A designed minibinder against methylmalonyl-CoA epimerase, one mutation pair at a time

The target is methylmalonyl-CoA epimerase from an unclassified member of the Caldilineaceae, an enzyme that interconverts the two mirror-image forms of methylmalonyl-CoA at one carbon. The chain used here may be a single domain of it. No binding has been measured for anything described below: structures and effects alike are computed.

Target sequence: MAEASVFKTVSGLGALHHVGLAASDRSAVVSLYRDLLGYELSHVDDVPSQKLEALVFSKGAERVEVLIPRSEDSVVGRFLAKRGPGMHHLCYAVADLDAAIAELVECGVQLTDTQPAQGLFGPVVFIHPKTAHGVMIELLQPD

The binder is a 69-residue minibinder, a short loop followed by two helices.

Starting design: QPPLKTPEEFMEEYRRLMREARRLEREADDDDEDGGGGGSARAKRRAAQMLYRAARYMMMLYWMMQLMN

The two are predicted to dock like this:
């Protein structure tokens, strides 16, 4: 049997919206994306309870979100110690998130939760990493 | 010092934050329908947005822990 699972393209799927990274050296990250690559540092979020800072770099439609630990003894710090710096998620835009969720469920795609979370750019859901081959996939309906 | 949350604890916190954010949005909508609650409704919506943003980070941390295994 050659056919295990055949997905259909999600209706209203748009372009890649942003890439998520983890990195430890804040000043090096800013130097690279803002100063060398010409991005604007458009958002800075802080999550003190998790010793986590999030930087969003924007250039036109291109966005890079970088998670930076404030301590090695944090989830992100441990991730970096084990996996090194690099990419941890992709986010794709969709025109109608509720419709996309319904299609994915019908096709048997595992979502982490069918109730959307509200992200910085609009509501999101996440495809279960078991389906995503170790890279978290976020689907976003942009505001 | 407290230990790091487990993945289950991150998911529980995510769900708690989502429920609270949705509750605040419903209350803000109710305040708007009452006609006199503009400042109260705005404050509730701002609080809900902060809870949604925190919830998204809990989900991301949950998956980062899962990817470490």
């Amino acid at each position: 049997m050659a056919e295990a699972s055949v997905f259909k393209t999600v209706s209203g799927l748009g372009a890649l919206h942003h890439v998520g990274l983890a990195a430890s050296d804040r000043s090096a990250v800013v130097s690279l994306y803002r100063d060398l690559l010409g991005y604007e540092l458009s958002h800075v979020d802080d999550v003190p309870s998790q010793k986590l800072e999030a930087l969003v770099f924007s250039k036109g439609a291109e966005r890079v979100e970088v998670l930076i630990p404030r301590s090695e003894d944090s989830v992100v710090g441990r991730f970096l110690a084990k996996r090194g710096p690099g990419m941890h998620h992709l986010c794709y835009a969709v025109a109608d998130l509720d419709a996309a969720i319904a299609e994915l469920v019908e096709c048997g795609v595992q979502l982490t939760d069918t109730q959307p979370a509200q992200g910085l750019f609009g509501p999101v859901v996440f495809i279960h990493p078991k389906t995503a081959h170790g890279v978290m996939i976020e689907l976003l309906q942009p505001d | 010092q407290p230990p790091l949350k487990t993945p289950e604890e991150f998911m529980e916190e995510y769900r708690r934050l989502m429920r609270e954010a949705r509750r605040l949005e419903r209350e803000a909508d109710d305040d708007d329908e009452d006609g006199g609650g503009g400042g109260s409704a705005r404050a509730k919506r701002r609080a809900a947005q902060m809870l949604y943003r925190a919830a998204r980070y809990m989900m991301m941390l949950y998956w980062m822990m899962q990817l470490m295994n």

The second helix does most of the work. Its middle and end lay a row of greasy side chains, M58 to M68, over a largely nonpolar surface that includes target V75, V76, F79, F126 and M136. Polar contacts frame that row: binder R53 forms a salt bridge with target D45, R56 forms salt bridges with target E65 and E138, and Y57 hydrogen-bonds to D45. The first helix adds F10, Y14, M18 and R22 along one side, with R22 hydrogen-bonded to target Q115. Each trial below changes two binder residues in the best design so far, called the working design, and a variant replaces it only if computed binding goes up.

The first trial combines R22E and L61K. In the starting design R22 holds target Q115, while L61 sits against target Q50 and V75. Predicted binding is sharply reduced, and the model no longer settles on a trustworthy pose, so there are no new contacts to read. A likely reason is that K61 brings a charge to a spot where leucine had met the nonpolar V75, though R22E may contribute as well.

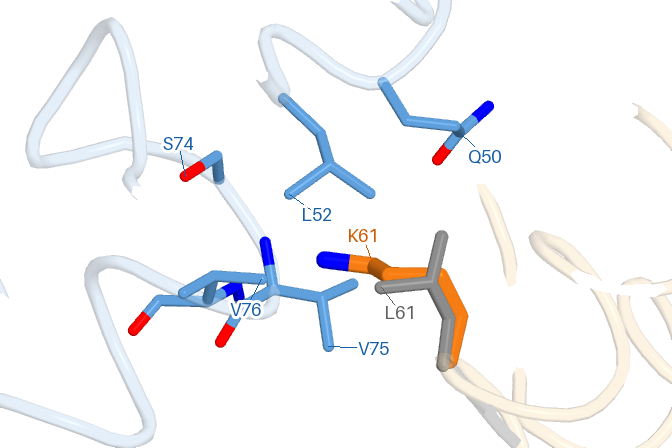
Close-up of L61K, with the variant laid onto the earlier design's pose: old side chain gray, new one orange, and target residues including Q50, L52 and V75 blue. Throughout, dashed lines are the polar contacts of just the one model drawn; the text follows the consensus of the predictions, so the two can differ.

The next trial pairs M59F with L61V. M59 rests on target T112 and F126, and L61 on Q50 and V75 as before. The pair is expected to hurt, and again no reliable pose emerges. Valine is smaller than leucine and may fill the space by V75 less well, but the two mutations cannot be separated.

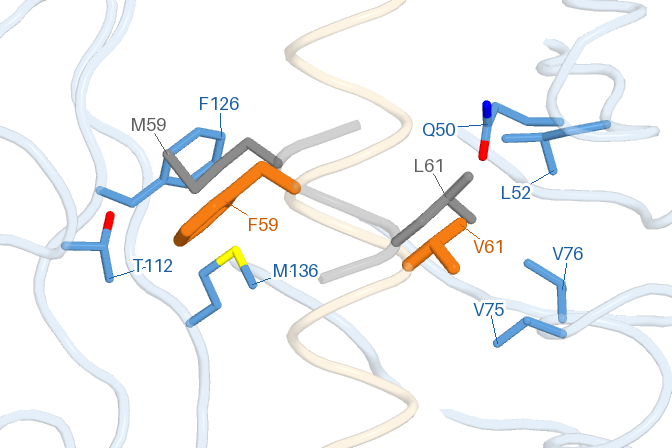
Close-up of M59F and L61V, with target residues including Q50, V75, T112 and F126.

The third trial brings Q49Y and L61F. Q49 has no steady contact with the target; L61 still covers Q50 and V75. Computed binding goes up, and both mutations are carried forward. Y49 now lies against target Q118, and F61 reaches L52 in addition to Q50 and V75. The larger aromatic surface at both positions probably helps, even though R22 loses its hydrogen bond to Q115.

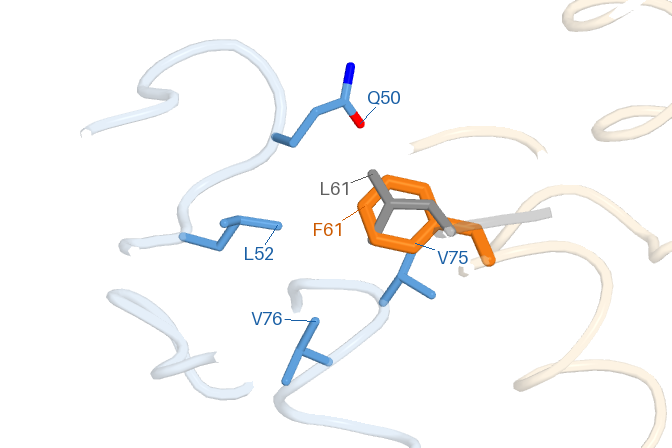
Close-up of L61F, with target residues Q50, L52, V75 and V76.

On that new working design, K5Q and W63Y are tried together. K5, in the loop, makes no steady contact, while W63 packs against target P129, A132, G134, V135 and M136. Predicted binding is improved again, and this pair also stays. Y63 keeps most of the tryptophan's surroundings and its side chain gains a hydrogen bond to the backbone of target I127; Q5 only grazes R78. The new hydrogen bond is a plausible source of the gain, but no variant tests either mutation alone.

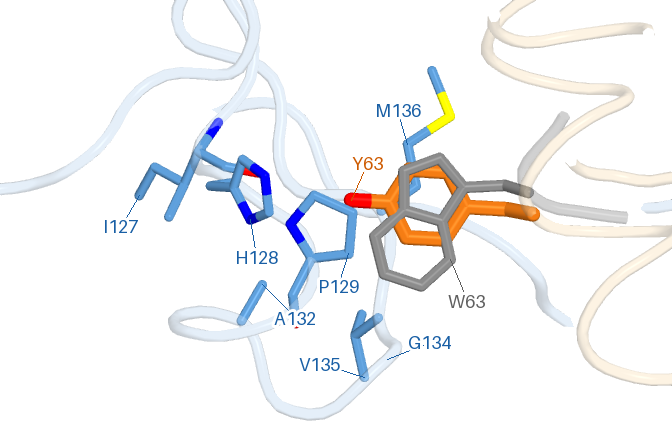
Close-up of W63Y, with target residues including I127, P129, G134 and M136.

Next come L4P and F61L. L4 makes only slight contact with target R78, and F61 spans Q50, L52, V75 and V76. Computed binding goes down. L61 falls back to Q50 and V75 alone, P4 lightly meets Q50, and M11 drops its contact with T112. The lost aromatic surface over L52 and V76 is a reasonable explanation, with L4P as a possible accomplice.

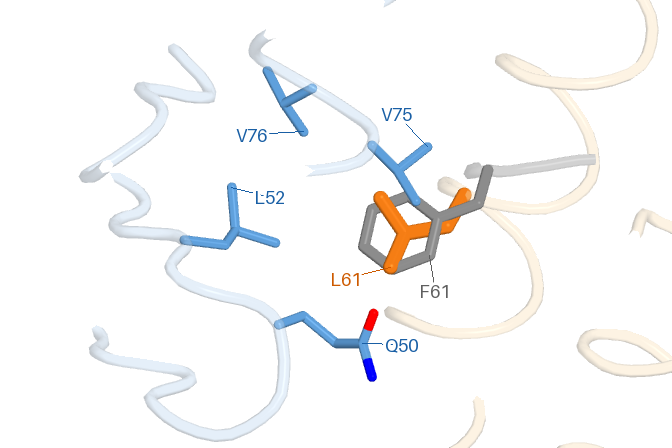
Close-up of F61L, with target residues Q50, L52, V75 and V76.

L4P returns in the following trial, this time with M64L. M64 packs against target V76, F79 and H88. The pair is expected to hurt. L64 keeps F79 and H88 but loses V76, P4 has no steady contact, and R56 gives up a hydrogen bond to target H89. Leucine may simply reach less far than the longer methionine.

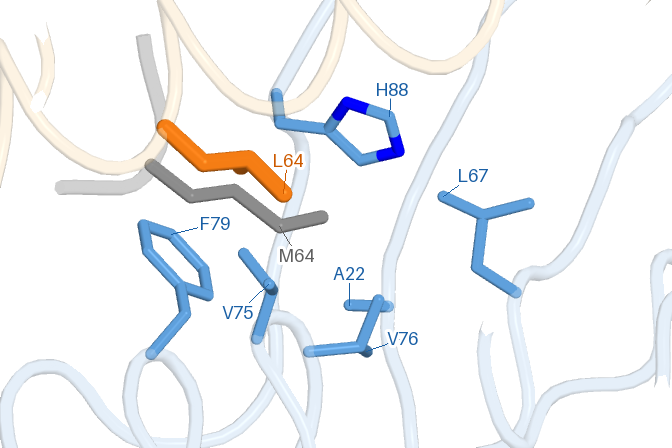
Close-up of M64L, with target residues including V76, F79 and H88.

The working design then receives Y49F and L67F. Y49 lies on target Q118; L67 packs on F79 while its backbone hydrogen-bonds to R83. Predicted binding is reduced. F49 still covers Q118, and the backbone bond at position 67 survives, but F67 sits against G134 instead of F79. That exchange of a broad nonpolar partner for a glycine may account for the loss.

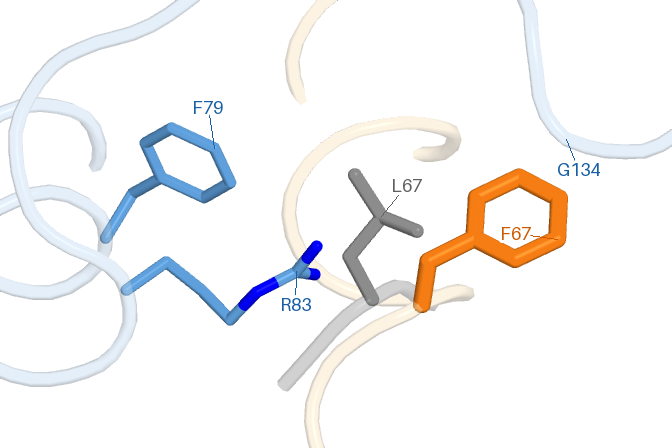
Close-up of L67F, with target residues F79, R83 and G134.

E25F and Y49K follow. E25 does not steadily touch the target, and Y49 occupies its place on Q118. Computed binding goes down by a large margin. F25 still finds no partner, K49 hardly meets Q118, and the backbone hydrogen bond between binder Y52 and Q118 disappears. Lysine lacks the flat aromatic face that tyrosine offers, which probably weakens this edge of the interface.

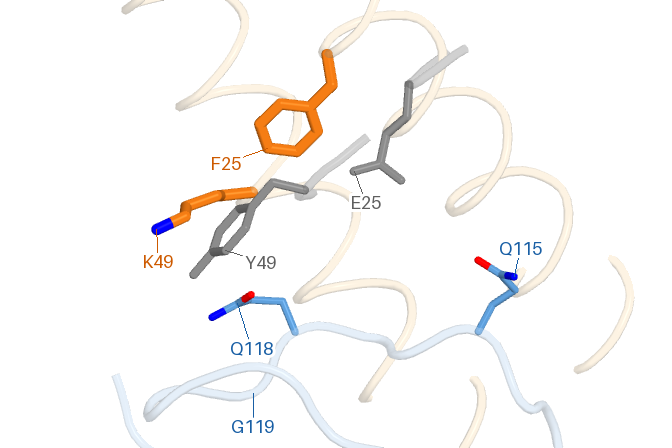
Close-up of Y49K and E25F, with target residues Q115, Q118 and G119.

Another pair is M64V with Q66N. M64 covers target V76, F79 and H88, and Q66 lightly meets P129. The effect is expected to be strongly harmful. V64 retains F79 and H88 but not V76, N66 loses P129, and L67 comes away from F79. Both new side chains are shorter than the old ones, so reduced reach is the simplest inference.

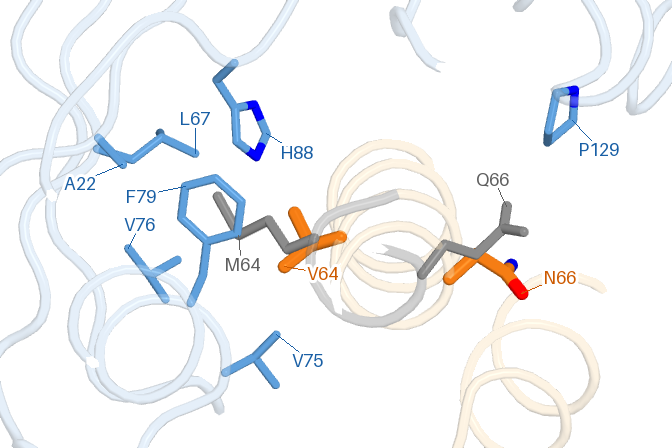
Close-up of M64V and Q66N, with target residues including V76, F79, H88 and P129.

The next trial joins Y57N to M68Q. Y57 hydrogen-bonds to target D45 and packs on V47 and L52; M68 lies over R78, F79 and K82. Predicted binding is reduced, and the whole pose shifts. N57 now hydrogen-bonds to Q50 and keeps only L52, Q68 just grazes R83, and F61 loses both Q50 and L52. Replacing two large, partly or wholly nonpolar side chains with smaller or more polar ones plausibly loosens the fit.

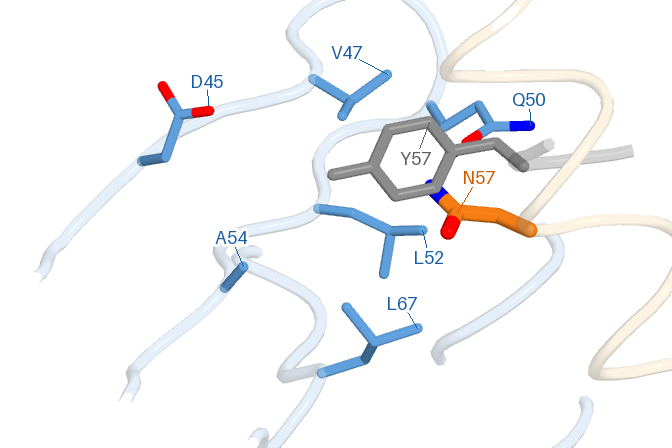
Close-up of Y57N, with target residues including D45, V47, Q50 and L52.

R53Q and Y57K then alter two neighbors of the same acidic residue. R53 forms a salt bridge with target D45 and packs on Q118, while Y57 hydrogen-bonds to D45 and covers V47 and L52. Computed binding drops steeply, and no dependable pose is found. Glutamine cannot replace arginine's positive charge; K57 supplies one, but without the tyrosine's ring against V47 and L52.

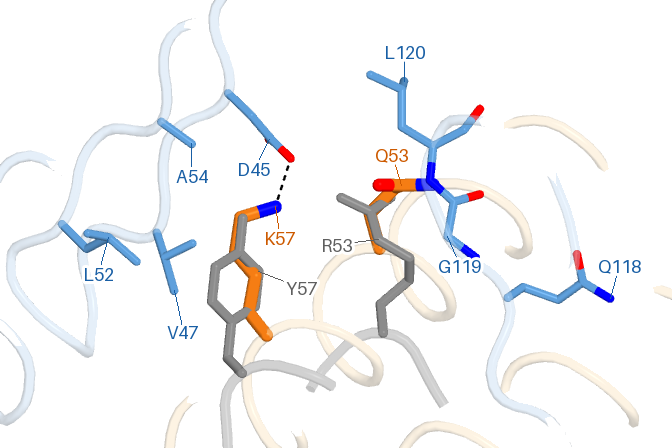
Close-up of Y57K and R53Q, with target residues including D45, V47, L52 and Q118.

M18L and Y49E make up the following trial. M18 packs on target Q115 and A117, and Y49 on Q118. Predicted binding is much reduced. L18 holds A117 but not Q115, E49 has no steady contact, and both Y52's backbone hydrogen bond and R53's packing at Q118 are lost. The likelier culprit is the exchange of an aromatic ring for a negative charge at position 49, though M18L is not cleared.

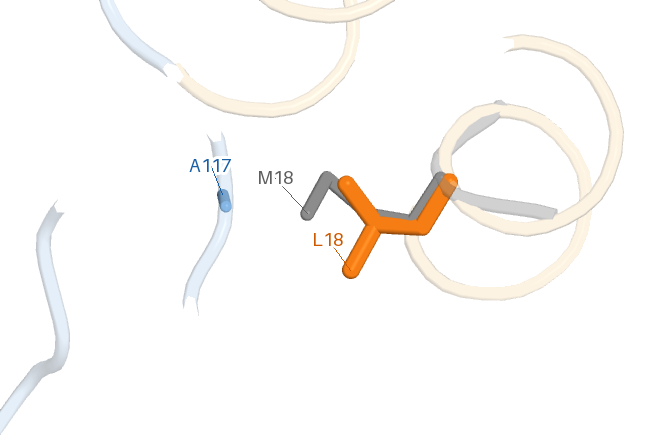
Close-up of M18L, with the old binder laid onto the new pose and target residue A117 drawn.

R53L is tested alongside L67V. R53 bridges to target D45 and packs on Q118; L67 packs on F79, with its backbone bonded to R83. The pair is expected to hurt badly. L53 lies on Q118 and G119 but has no charge to offer D45, and V67 keeps the backbone bond while losing F79. The missing salt bridge is a sensible explanation, not a proven one.

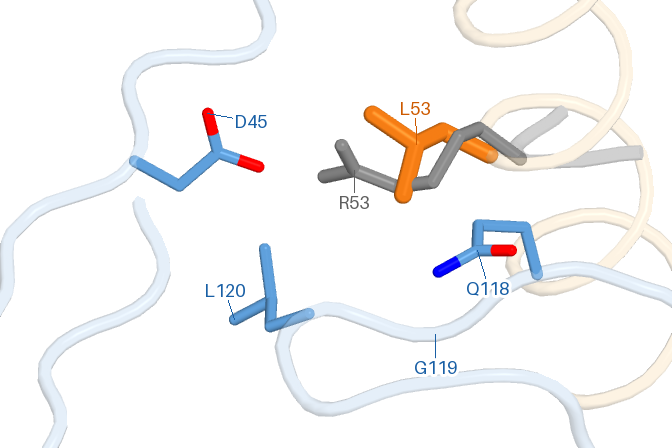
Close-up of R53L, with target residues D45, Q118, G119 and L120.

Y14T and Y49R come next. Y14 packs on target D113 and F126, and Y49 on Q118. Computed binding again falls far. T14 touches nothing steadily, whereas R49 stays on Q118 and even gains a salt bridge with target D143. That extra bridge evidently does not rescue the model; the loss of Y14's large ring from the first helix may be what costs most.

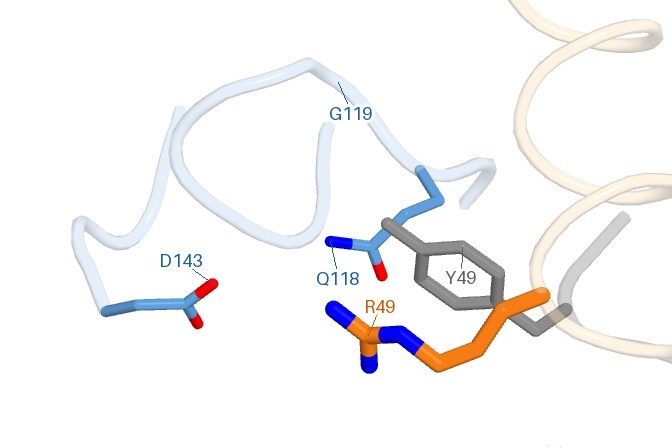
Close-up of Y49R, with target residues Q118, G119 and D143.

Position 63 is revisited with Y63W, together with Q66E. Y63 hydrogen-bonds to the backbone of target I127 and packs on P129, G134, V135 and M136; Q66 lightly touches P129. Predicted binding is essentially unchanged, so the working design stands. W63 loses the hydrogen bond but gains H88 while keeping P129, G134 and M136, and E66 has no steady contact. Gains and losses at this aromatic position may roughly cancel.

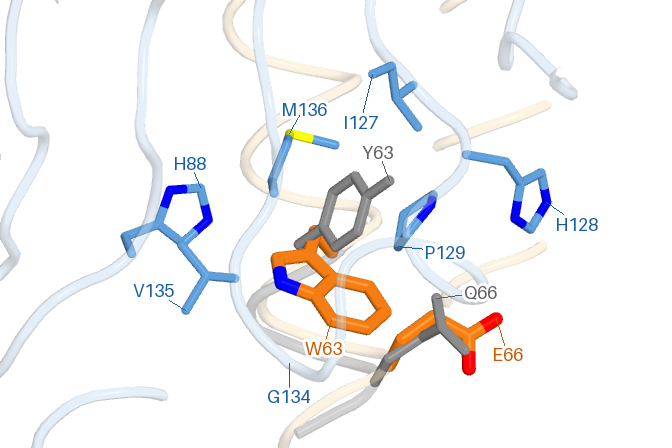
Close-up of Y63W and Q66E, with target residues including H88, I127, P129 and M136.

The working design next takes F10I and Y62W. F10 packs on target V75, and Y62 on P129. Computed binding goes up, and both mutations are kept. I10 only brushes V75, while W62 remains on P129. Elsewhere, Q5's backbone hydrogen-bonds to R78 and R53 spreads onto G119 and L120, yet M11 loses T112 and R56 loses H89. The contacts do not clearly explain the improvement; a larger aromatic surface on the proline is one possibility.

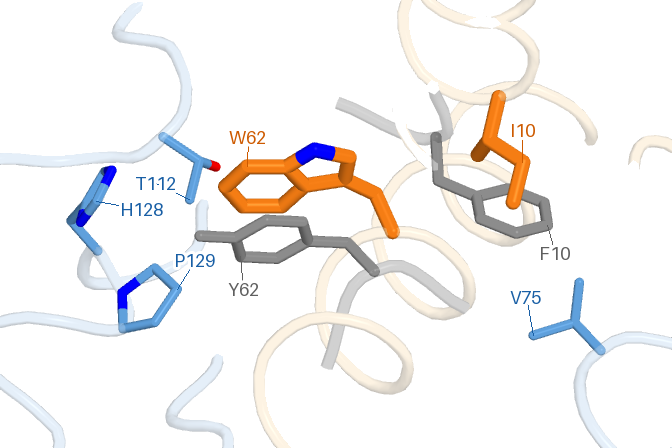
Close-up of Y62W and F10I, with target residues V75, T112, H128 and P129.

L4P and M64L now reappear together, on this updated background. L4 lightly touches target Q50, V75 and R78, and M64 packs on V76 and F79. This time predicted binding is about the same, so the working design is retained. P4 keeps its light touch on Q50 and V75, and L64 trades V76 for H88 and M136 while holding F79. Those new neighbors may offset the loss, but the contacts do not settle why the pair fares differently here.

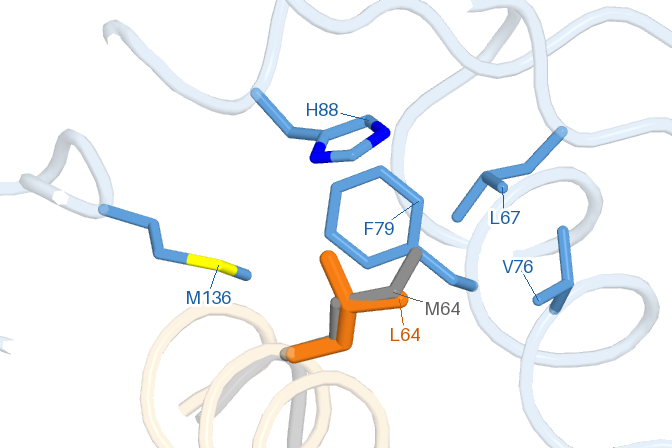
Close-up of M64L, with target residues including V76, F79, H88 and M136.

The overall best is therefore the design carrying Q49Y, L61F, K5Q, W63Y, F10I and Y62W.

Final design: QPPLQTPEEIMEEYRRLMREARRLEREADDDDEDGGGGGSARAKRRAAYMLYRAARYMMMFWYMMQLMN

Its computed binding is far better than that of the starting design, and its interface is modelled with confidence. R53 and R56 keep their salt bridges, Y57 its hydrogen bond to target D45, and F61 covers Q50, L52, V75 and V76.

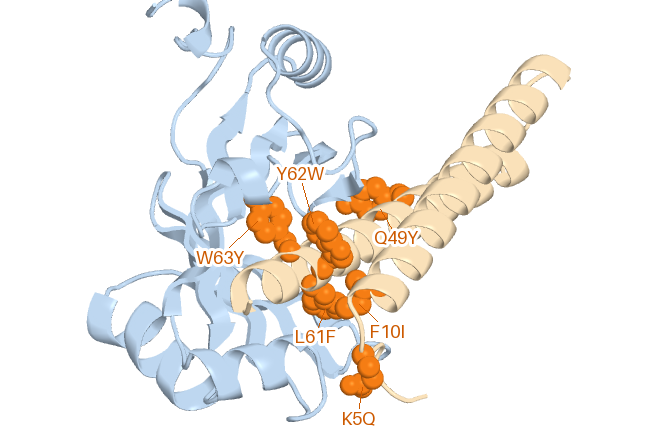
The whole final complex, target pale blue and binder pale orange, with side chains that differ from the start as orange spheres.

What this target wants, as far as the predictions go, is a second helix with a broad nonpolar face and well-placed charge. Every trial changes two residues, so each lesson about a single position is provisional. At 61, phenylalanine is favored over leucine beside target L52, V75 and V76; valine and lysine both appear in losing pairs. At 49, the predictions favor tyrosine on Q118: phenylalanine belongs to a losing pair, and lysine, glutamate and arginine to much worse ones. Position 63 suits an aromatic, with tyrosine and tryptophan nearly interchangeable, and tryptophan at 62 comes with a gain near P129.

Arginine at 53 looks valuable opposite D45, since both uncharged replacements accompany large losses, and tyrosine at 57 is worth keeping for its mix of ring and hydrogen bond. R56 faces E65 and E138 and was never varied, so its importance is only inferred. Methionine at 64 seems a safe choice: valine sits in a much worse pair, while leucine is harmful in one background and neutral in another. Leucine at 67 also looks better left alone. On the first helix, Y14 and M18 merit caution, although their replacements were tested only beside changes at 49. The main things to avoid are charge at 61 or 49, loss of the positive charge at 53, and shortened side chains along the nonpolar face.